Designing a nanobody against a putative redoxin

The surface this nanobody covers, on a putative redoxin from Actinomycetes, combines several helical segments, a bit of strand and adjoining loops. It offers aliphatic and aromatic side chains alongside charges of both signs. All structures and binding effects described here come from computation, not from experiment.

Target sequence: MDSTQTPTVTLITKPGCHLCTLARDVVVRVTGELGVGFEEQSLPDIADPDPMWWEQIPVTLIDGETHDYWRVSERRLRSELSQRMGTARSA

Starting nanobody: QVQLQESGGGLVQAGGSLRLSCKASGITLSDYLTTWYRQAPGKERELVALIDDESTIFTVDSVKGRFTISRDNVQNTVYLEMNNLKPEDTAVYYCNAFSYATDDEYWGQGTQVTVSS

Structure prediction before any mutation:
């Protein structure tokens, strides 16, 4: 019943990254509030990563597609995820 | 109220130099992630360089060694020093300021850089 049709947000990070800490706080909060999947991947541990990611950390992906990099806006992330979940507004 | 004002663009021959300025009013840029973007006609806007609130700097590989970003906290201004300019650098350059603390984002209106061969 609880379908996996909701989007998944992936945050690509690396150790010791200040910008990654700031982005993680936003992504964790938004995905938790919307009930969508969240995963974090450490770039040094990824096999065959997109080579652009080394210059773009942190990278925010939604269902494998780049949403933003270097920063992430709470309002823009929430808006994009809500659109992917359909047209119905919660109420 | 909040304004980012870019300046320093213009027409320059290949190999030349320009310094772009992004002067802010209504916000303190040292609290912001400030990014230079550029957009050529018919192309997507792309990042060029950024400086964050801890003065960490990043510059994309295509301009590394030629472009340098910096911030003057007294003048509340972020600069982009552009050296050894090439025709492919021709674009409108935009300043962007983003704050995680407020989720606010501001854009300047852009300044045209044109590099002739």
């Amino acid at each position: 019943m609880d379908s996996t049709q909701t989007p998944t947000v992936t945050l690509i990070t690396k150790p010791g990254c200040h910008l990654c800490t700031l982005a993680r706080d936003v992504v964790v909060r938004v995905t938790g509030e919307l009930g969508v999947g969240f995963e974090e991947q450490s770039l040094p541990d990824i096999a065959d990563p997109d080579p652009m990611w080394w210059e773009q950390i942190p990278v925010t992906l939604i269902d494998g597609e780049t949403h933003d990099y270097w920063r992430v806006s709470e309002r823009r992330l929430r808006s994009e995820l809500s659109q992917r979940m359909g047209t119905a507004r919660s109420a | 109220q909040v304004q980012l004002q870019e300046s320093g663009g213009g027409l320059v021959q290949a190999g030349g130099s320009l310094r772009l300025s992004c002067k802010a009013s209504g916000i303190t840029l040292s609290d912001y992630l400030t990014t230079w973007y550029r957009q050529a006609p018919g192309k997507e806007r792309e990042l060029v360089a950024l400086i964050d609130d801890e003065s960490t700097i990043f510059t994309v590989d295509s301009v590394k060694g030629r472009f340098t970003i910096s911030r003057d906290n007294v003048q509340n201004t972020v600069y982009l020093e552009m050296n050894n300019l090439k025709p492919e650098d021709t674009a409108v350059y935009y300043c962007n300021a983003f704050s995680y603390a407020t989720d606010d984002e501001y854009w300047g209106q852009g300044t045209q850089v044109t590099v002739s061969s």

Residues are numbered sequentially along each chain, not by an antibody scheme. Every replacement is in the binder, and each design is built from, and compared with, the best design so far.

1. Q: Is D52L a predicted upgrade over the starting nanobody for binding? A: Yes, it's an upgrade. In CDR2, Asp52 rests against the target's Leu19, whereas leucine only grazes target His18, Leu19 and Leu22. The binder's Leu50 and Thr56 now reach Leu19, though its Glu54 stops leaning on His18. Removing a charge beside this greasy patch probably helps. D52L is carried forward.

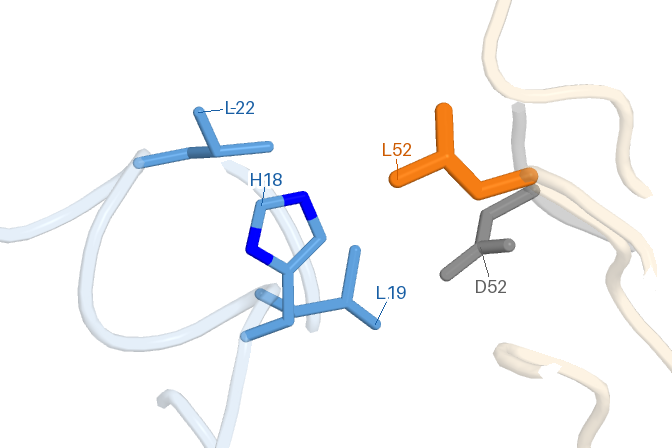
D52L is shown beside target His18, Leu19 and Leu22, with the old side chain gray, the new one orange and target residues blue. In every panel, a dashed line is a polar contact in that particular model; a bond that most other predictions lack is treated as absent in the text.

2. Q: Can F58R with N96Y be regarded as beneficial for modelled engagement of the target? A: Yes, the pair is beneficial. In CDR2, Phe58 lies against target Glu55; arginine instead touches target Leu19 and hydrogen-bonds to the Ile57 backbone. In CDR3, Asn96 hardly reaches target Arg71, while tyrosine lies against it and forms a hydrogen bond, although binder Glu105 loses its salt bridge there. Either new anchor could explain the gain. Both replacements are kept.

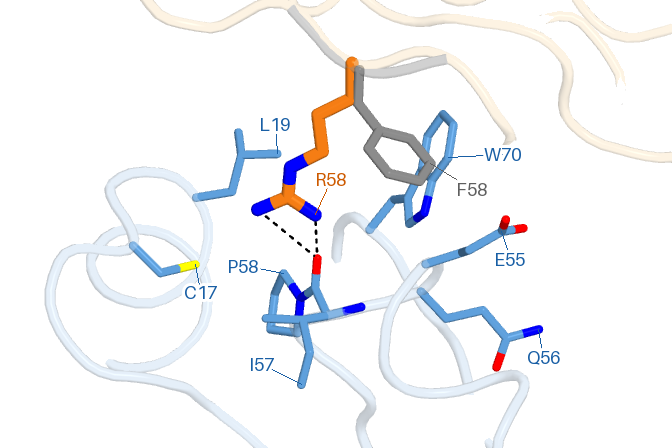
F58R is shown with target Leu19, Glu55, Ile57 and Trp70.

3. Q: Is the nanobody predicted to be a worse binder after Y96P and F98W? A: Yes, it binds far worse. Proline gives up Tyr96's hold on target Arg71 and may distort the base of CDR3. Tryptophan preserves Phe98's contacts with target Arg71 and Ser73 and adds Val72, but binder Asp103 loses touch with target Glu74. The blame cannot be divided, and neither replacement stays.

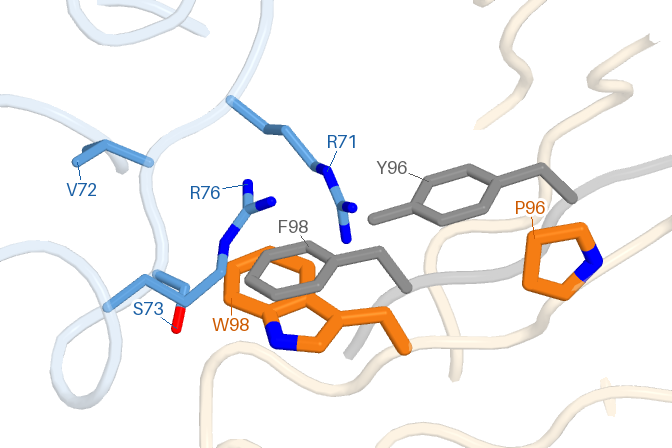
Y96P and F98W are shown with target Arg71, Val72, Ser73 and Arg76.

4. Q: What's the predicted effect of L50Y and L52R on binding? A: Negative, and strongly so. Tyr50 meets target Leu19 and Trp70 as leucine does, and Arg52 only skims target Leu19 and Leu22. However, binder Arg58 loses its hold on Leu19 and the Ile57 backbone. Extra bulk in CDR2, or a charge beside the leucines, may be responsible. The pair is dropped.

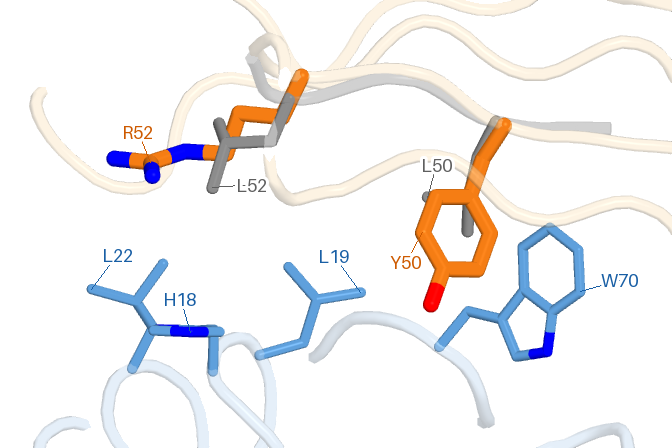
L50Y and L52R are shown with target His18, Leu19, Leu22 and Trp70.

5. Q: Which better describes the T102D, D103N variant in the model: a stronger binder than the best design so far, or a weaker one? A: A much weaker one. In CDR3, Asp102 loses threonine's faint contact with target Arg75. Asn103 still hydrogen-bonds to target Ser73 and the Glu74 backbone, but loses all of aspartate's links to Arg75, including the salt bridge. Shifting the negative charge by one residue apparently fails to preserve that pairing. Both are discarded.

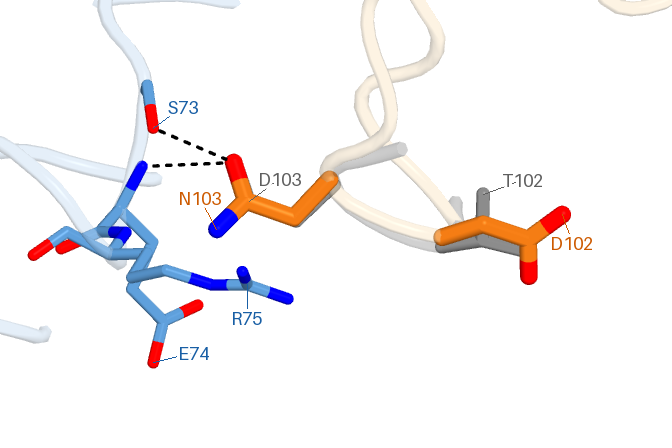
T102D and D103N are shown with target Ser73, Glu74 and Arg75.

6. Q: Are L50Y and Y100E an expected upgrade for binding? A: No, they're a large downgrade. Tyr50 loses leucine's contact with target Trp70, and binder Arg58 again lets go of the Ile57 backbone. In CDR3, Glu100 retains tyrosine's hydrogen bond to the target's Val72 backbone but loses Ala23 and puts a charge against Leu22 and Val26. That hydrophobic surface probably suits a ring better, though L50Y may also contribute. Neither is adopted.

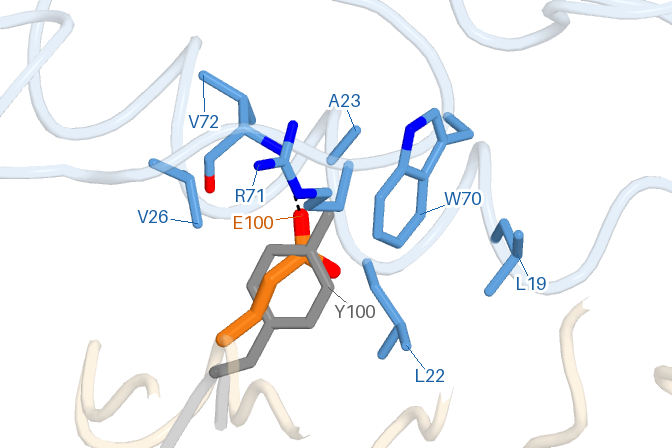
Y100E is shown with target Leu22, Ala23, Val26, Arg71 and Val72.

7. Q: Can E105Q be regarded as beneficial for predicted engagement? A: No, it is inconsequential. Glu105 in CDR3 forms a salt bridge with target Arg76, while neutral glutamine finds no lasting partner. The bridge seems to add little, perhaps because water competes for both charges. The best design so far stands.

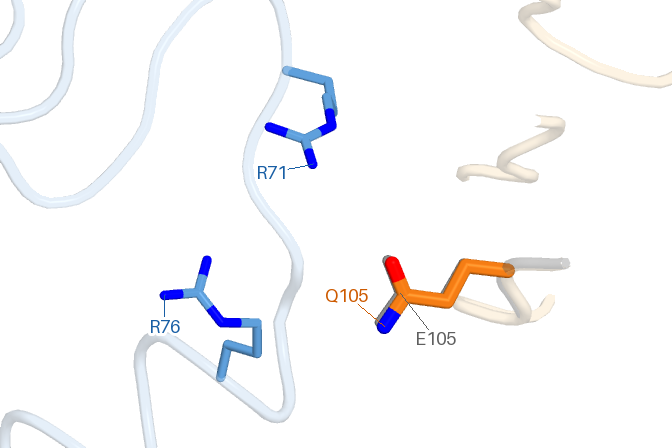
E105Q is shown with target Arg71 and Arg76.

8. Q: Is the binder computed to be worse after L52T and Y96R? A: Yes, it binds worse, and in a different pose. Thr52 leaves the patch around target Leu19 for the target's Trp54. Arg96 trades tyrosine's bond to target Arg71 for a salt bridge with Glu55. Repulsion between the arginines could encourage the move, but neither replacement is tested alone. Both are set aside.

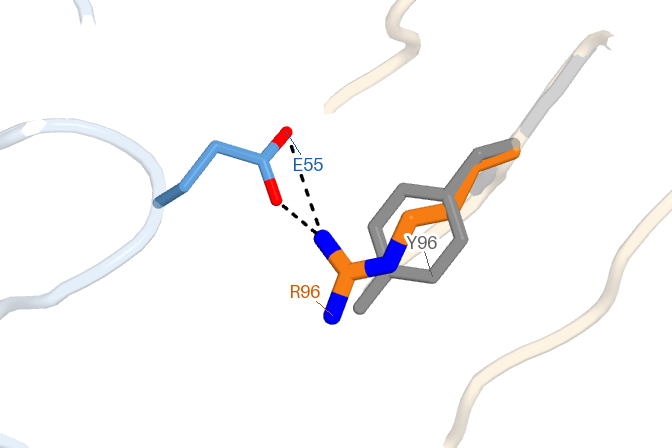
Y96R is shown with target Glu55, with the two designs superimposed.

9. Q: How is Y96W expected to affect binding? A: Negatively. Tryptophan still lies against target Arg71 but lacks tyrosine's hydrogen bond to it, and binder Tyr100 slips off target Ala23. This lone replacement suggests that an aromatic ring is not enough: tyrosine's hydroxyl, its smaller size or both matter. Tyr96 stays.

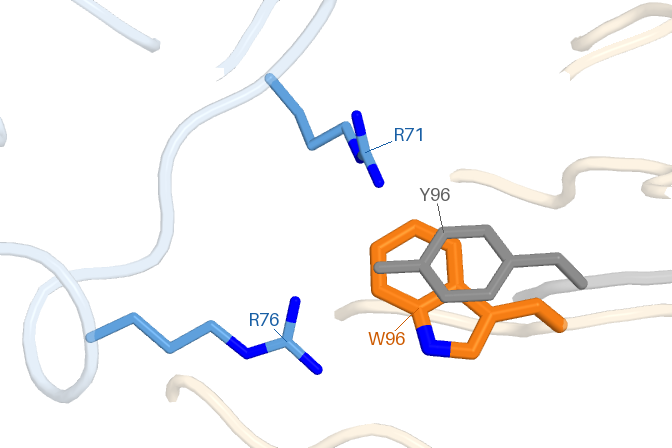
Y96W is shown with target Arg71 and Arg76.

10. Q: Is the L50F, L52P variant modelled as a stronger binder or a weaker one? A: A weaker one. Phe50 keeps target Trp70 but loses Leu19. Pro52 touches Leu19 more firmly than leucine does, yet binder Thr56 and Arg58 both withdraw from it. A bulkier, stiffer CDR2 may fit this patch less well. Both leucines remain.

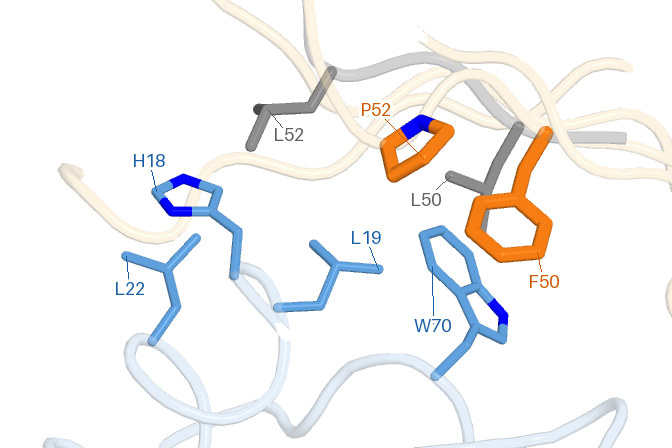
L50F and L52P are shown with target His18, Leu19, Leu22 and Trp70.

11. Q: Are T56K and E105D a predicted upgrade over the best design so far? A: Yes, they're an upgrade. In CDR2, Thr56 touches target Leu19, whereas the longer lysine lies against His18. Asp105 keeps the salt bridge to target Arg76 with a shorter side chain. Binder Leu33 and Tyr37 now engage target Trp70, Tyr37 with a hydrogen bond. That may help, but similar contacts appear in weaker designs 6 and 10, so they cannot be the whole explanation. Both replacements are carried forward.

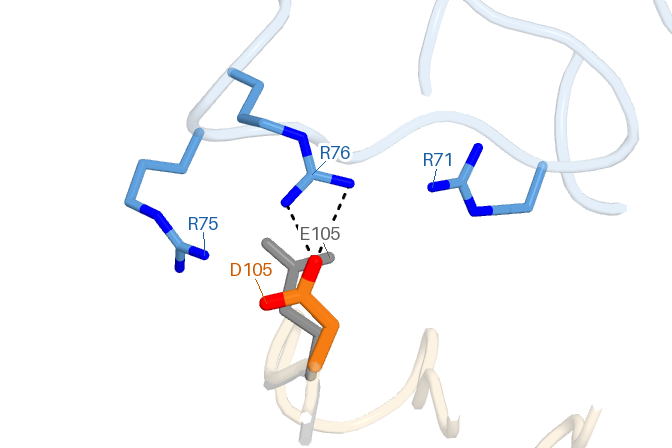
E105D is shown with target Arg71, Arg75 and Arg76.

12. Q: Can K56V with Y96N be considered beneficial for computed engagement? A: No, the pair is detrimental. Val56 keeps target His18 and adds Leu19. Returning to Asn96, however, gives up tyrosine's contact with target Trp70 and its hydrogen bond to Arg71, and binder Tyr37 loses its bond to Trp70. Losing Tyr96 is the likelier cause, given design 9. Neither is retained.

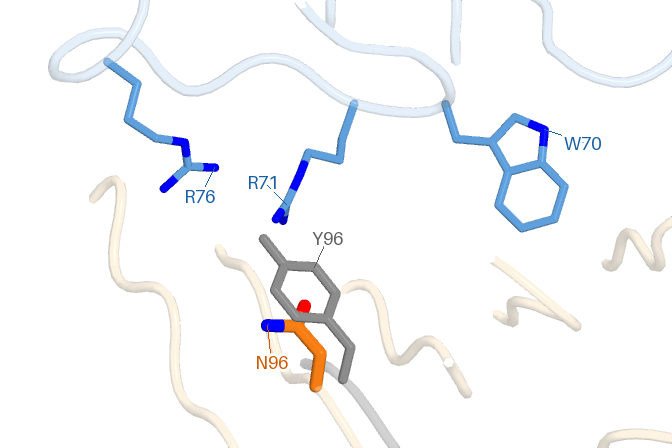
Y96N is shown with target Trp70, Arg71 and Arg76.

13. Q: Is the nanobody expected to be a worse binder after R58H and F98W? A: Yes, it binds far worse, with no reliable placement from which to read new contacts. Histidine is probably too short to reproduce Arg58's hydrogen bonds to the backbone of target Glu55 and Ile57. Tryptophan may crowd the spot where Phe98 meets target Arg71 and Ser73. Both are rejected.

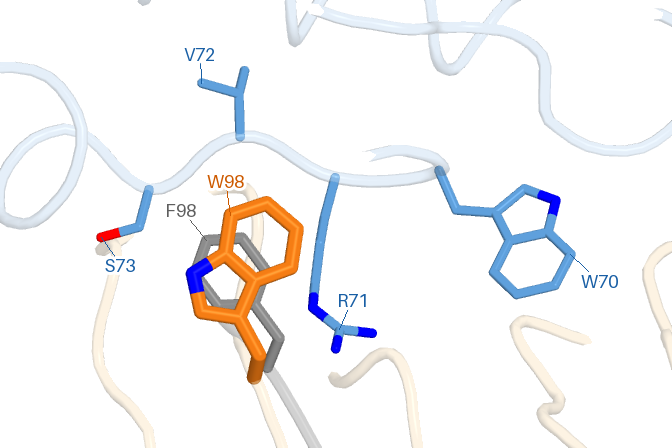
F98W is shown with target Trp70, Arg71, Val72 and Ser73.

14. Q: What's the modelled effect of T35I and Y100F on binding? A: Negative, by a wide margin. Thr35, by CDR1, sits against target Trp70, which isoleucine scarcely reaches, and binder Tyr37 loses its bond there. Phe100 stays on the hydrophobic surface, shifting from target Val26 toward Leu19, but has no hydroxyl to bond with the Val72 backbone. Either loss could matter, and the pair is dropped.

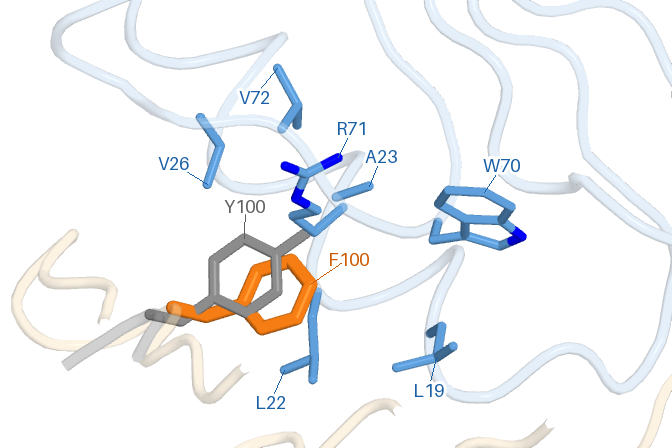
Y100F is shown with target Leu19, Leu22, Ala23, Val26, Arg71 and Val72.

15. Q: Which better describes the Y96Q, D103E variant: a stronger predicted binder, or a weaker one? A: A much weaker one. Gln96 merely brushes target Arg71, losing tyrosine's hydrogen bond and its Trp70 contact. Glu103 preserves aspartate's hydrogen bonds but loses the salt bridge with target Arg75, and its charge comes close to the target's negative Glu74. Length may therefore matter as well as charge. Neither replacement is kept.

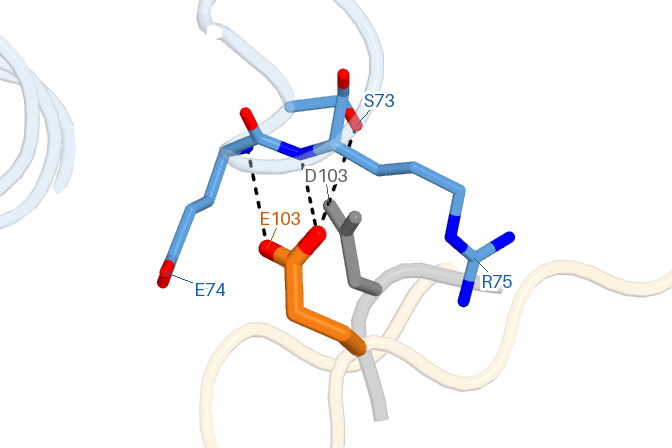
D103E is shown with target Ser73, Glu74 and Arg75.

16. Q: Are R58G and Y96R a computed upgrade for binding? A: No, they're a steep downgrade, and the model finds no trustworthy arrangement of the complex. Glycine has no side chain to replace Arg58's bonds to the target backbone, while Arg96 would put a positive charge beside target Arg71. Plausibly two anchors fail together. Both replacements are discarded.

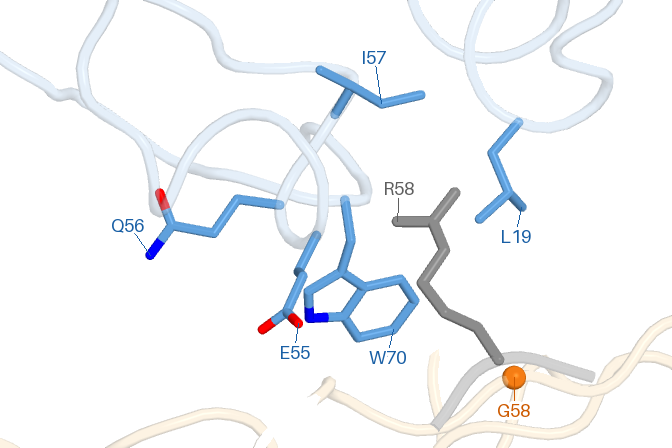
R58G is shown with target Leu19, Glu55, Ile57 and Trp70, with the variant laid onto the earlier design's pose.

17. Q: Can F98Y with D103I be regarded as beneficial for predicted engagement? A: No, the pair is highly detrimental, leaving the binder's position uncertain. Tyr98 adds a hydroxyl where phenylalanine meets target Arg71 and Ser73. Isoleucine can supply neither Asp103's side-chain hydrogen bonds nor its salt bridge with target Arg75. That seems the larger loss, though the two are not separated. Neither is adopted.

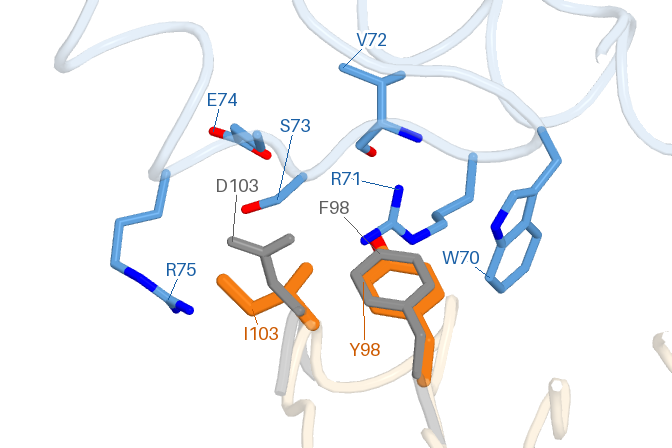
F98Y and D103I are shown with target Arg71, Ser73, Glu74 and Arg75, with the variant laid onto the earlier design's pose.

The best overall is design 11, which carries D52L, T56K, F58R, N96Y and E105D. It is predicted to bind far better than the starting nanobody, with a confidently modelled interface.

Final sequence: QVQLQESGGGLVQAGGSLRLSCKASGITLSDYLTTWYRQAPGKERELVALILDESKIRTVDSVKGRFTISRDNVQNTVYLEMNNLKPEDTAVYYCYAFSYATDDDYWGQGTQVTVSS

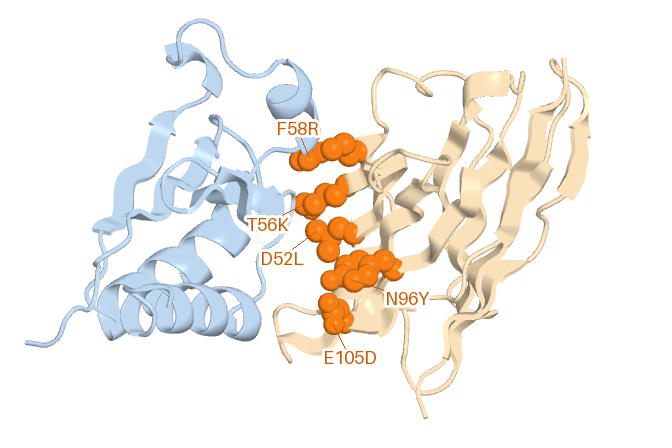
The final complex is shown with the target pale blue, the binder pale orange and side chains that differ from the start as orange spheres.

What does this target want from a binder? Around its Leu19 and Trp70, the predictions favor moderately sized, uncharged side chains: binder Leu33, Thr35, Leu50 and Leu52, supported by framework Tyr37 and Leu47. They favor arginine at binder position 58 to reach the target backbone, and accept Lys56 against target His18.

In CDR3, they favor Tyr96 and Phe98 against target Arg71, and Tyr100 to cover target Leu22, Ala23 and Val26 while bonding to the Val72 backbone. Short, acidic Asp103 suits the target's Ser73 to Arg75 stretch, whereas the charge at binder position 105 appears dispensable.

Designs with larger rings at binder positions 50 or 98, a charge at 52, or replacements of Arg58, Tyr96, Tyr100 or Asp103 all fare worse in the predictions. These changes are best avoided, though only D52L and Y96W among the relevant replacements are tested alone, so the other preferences remain inferences from pairs.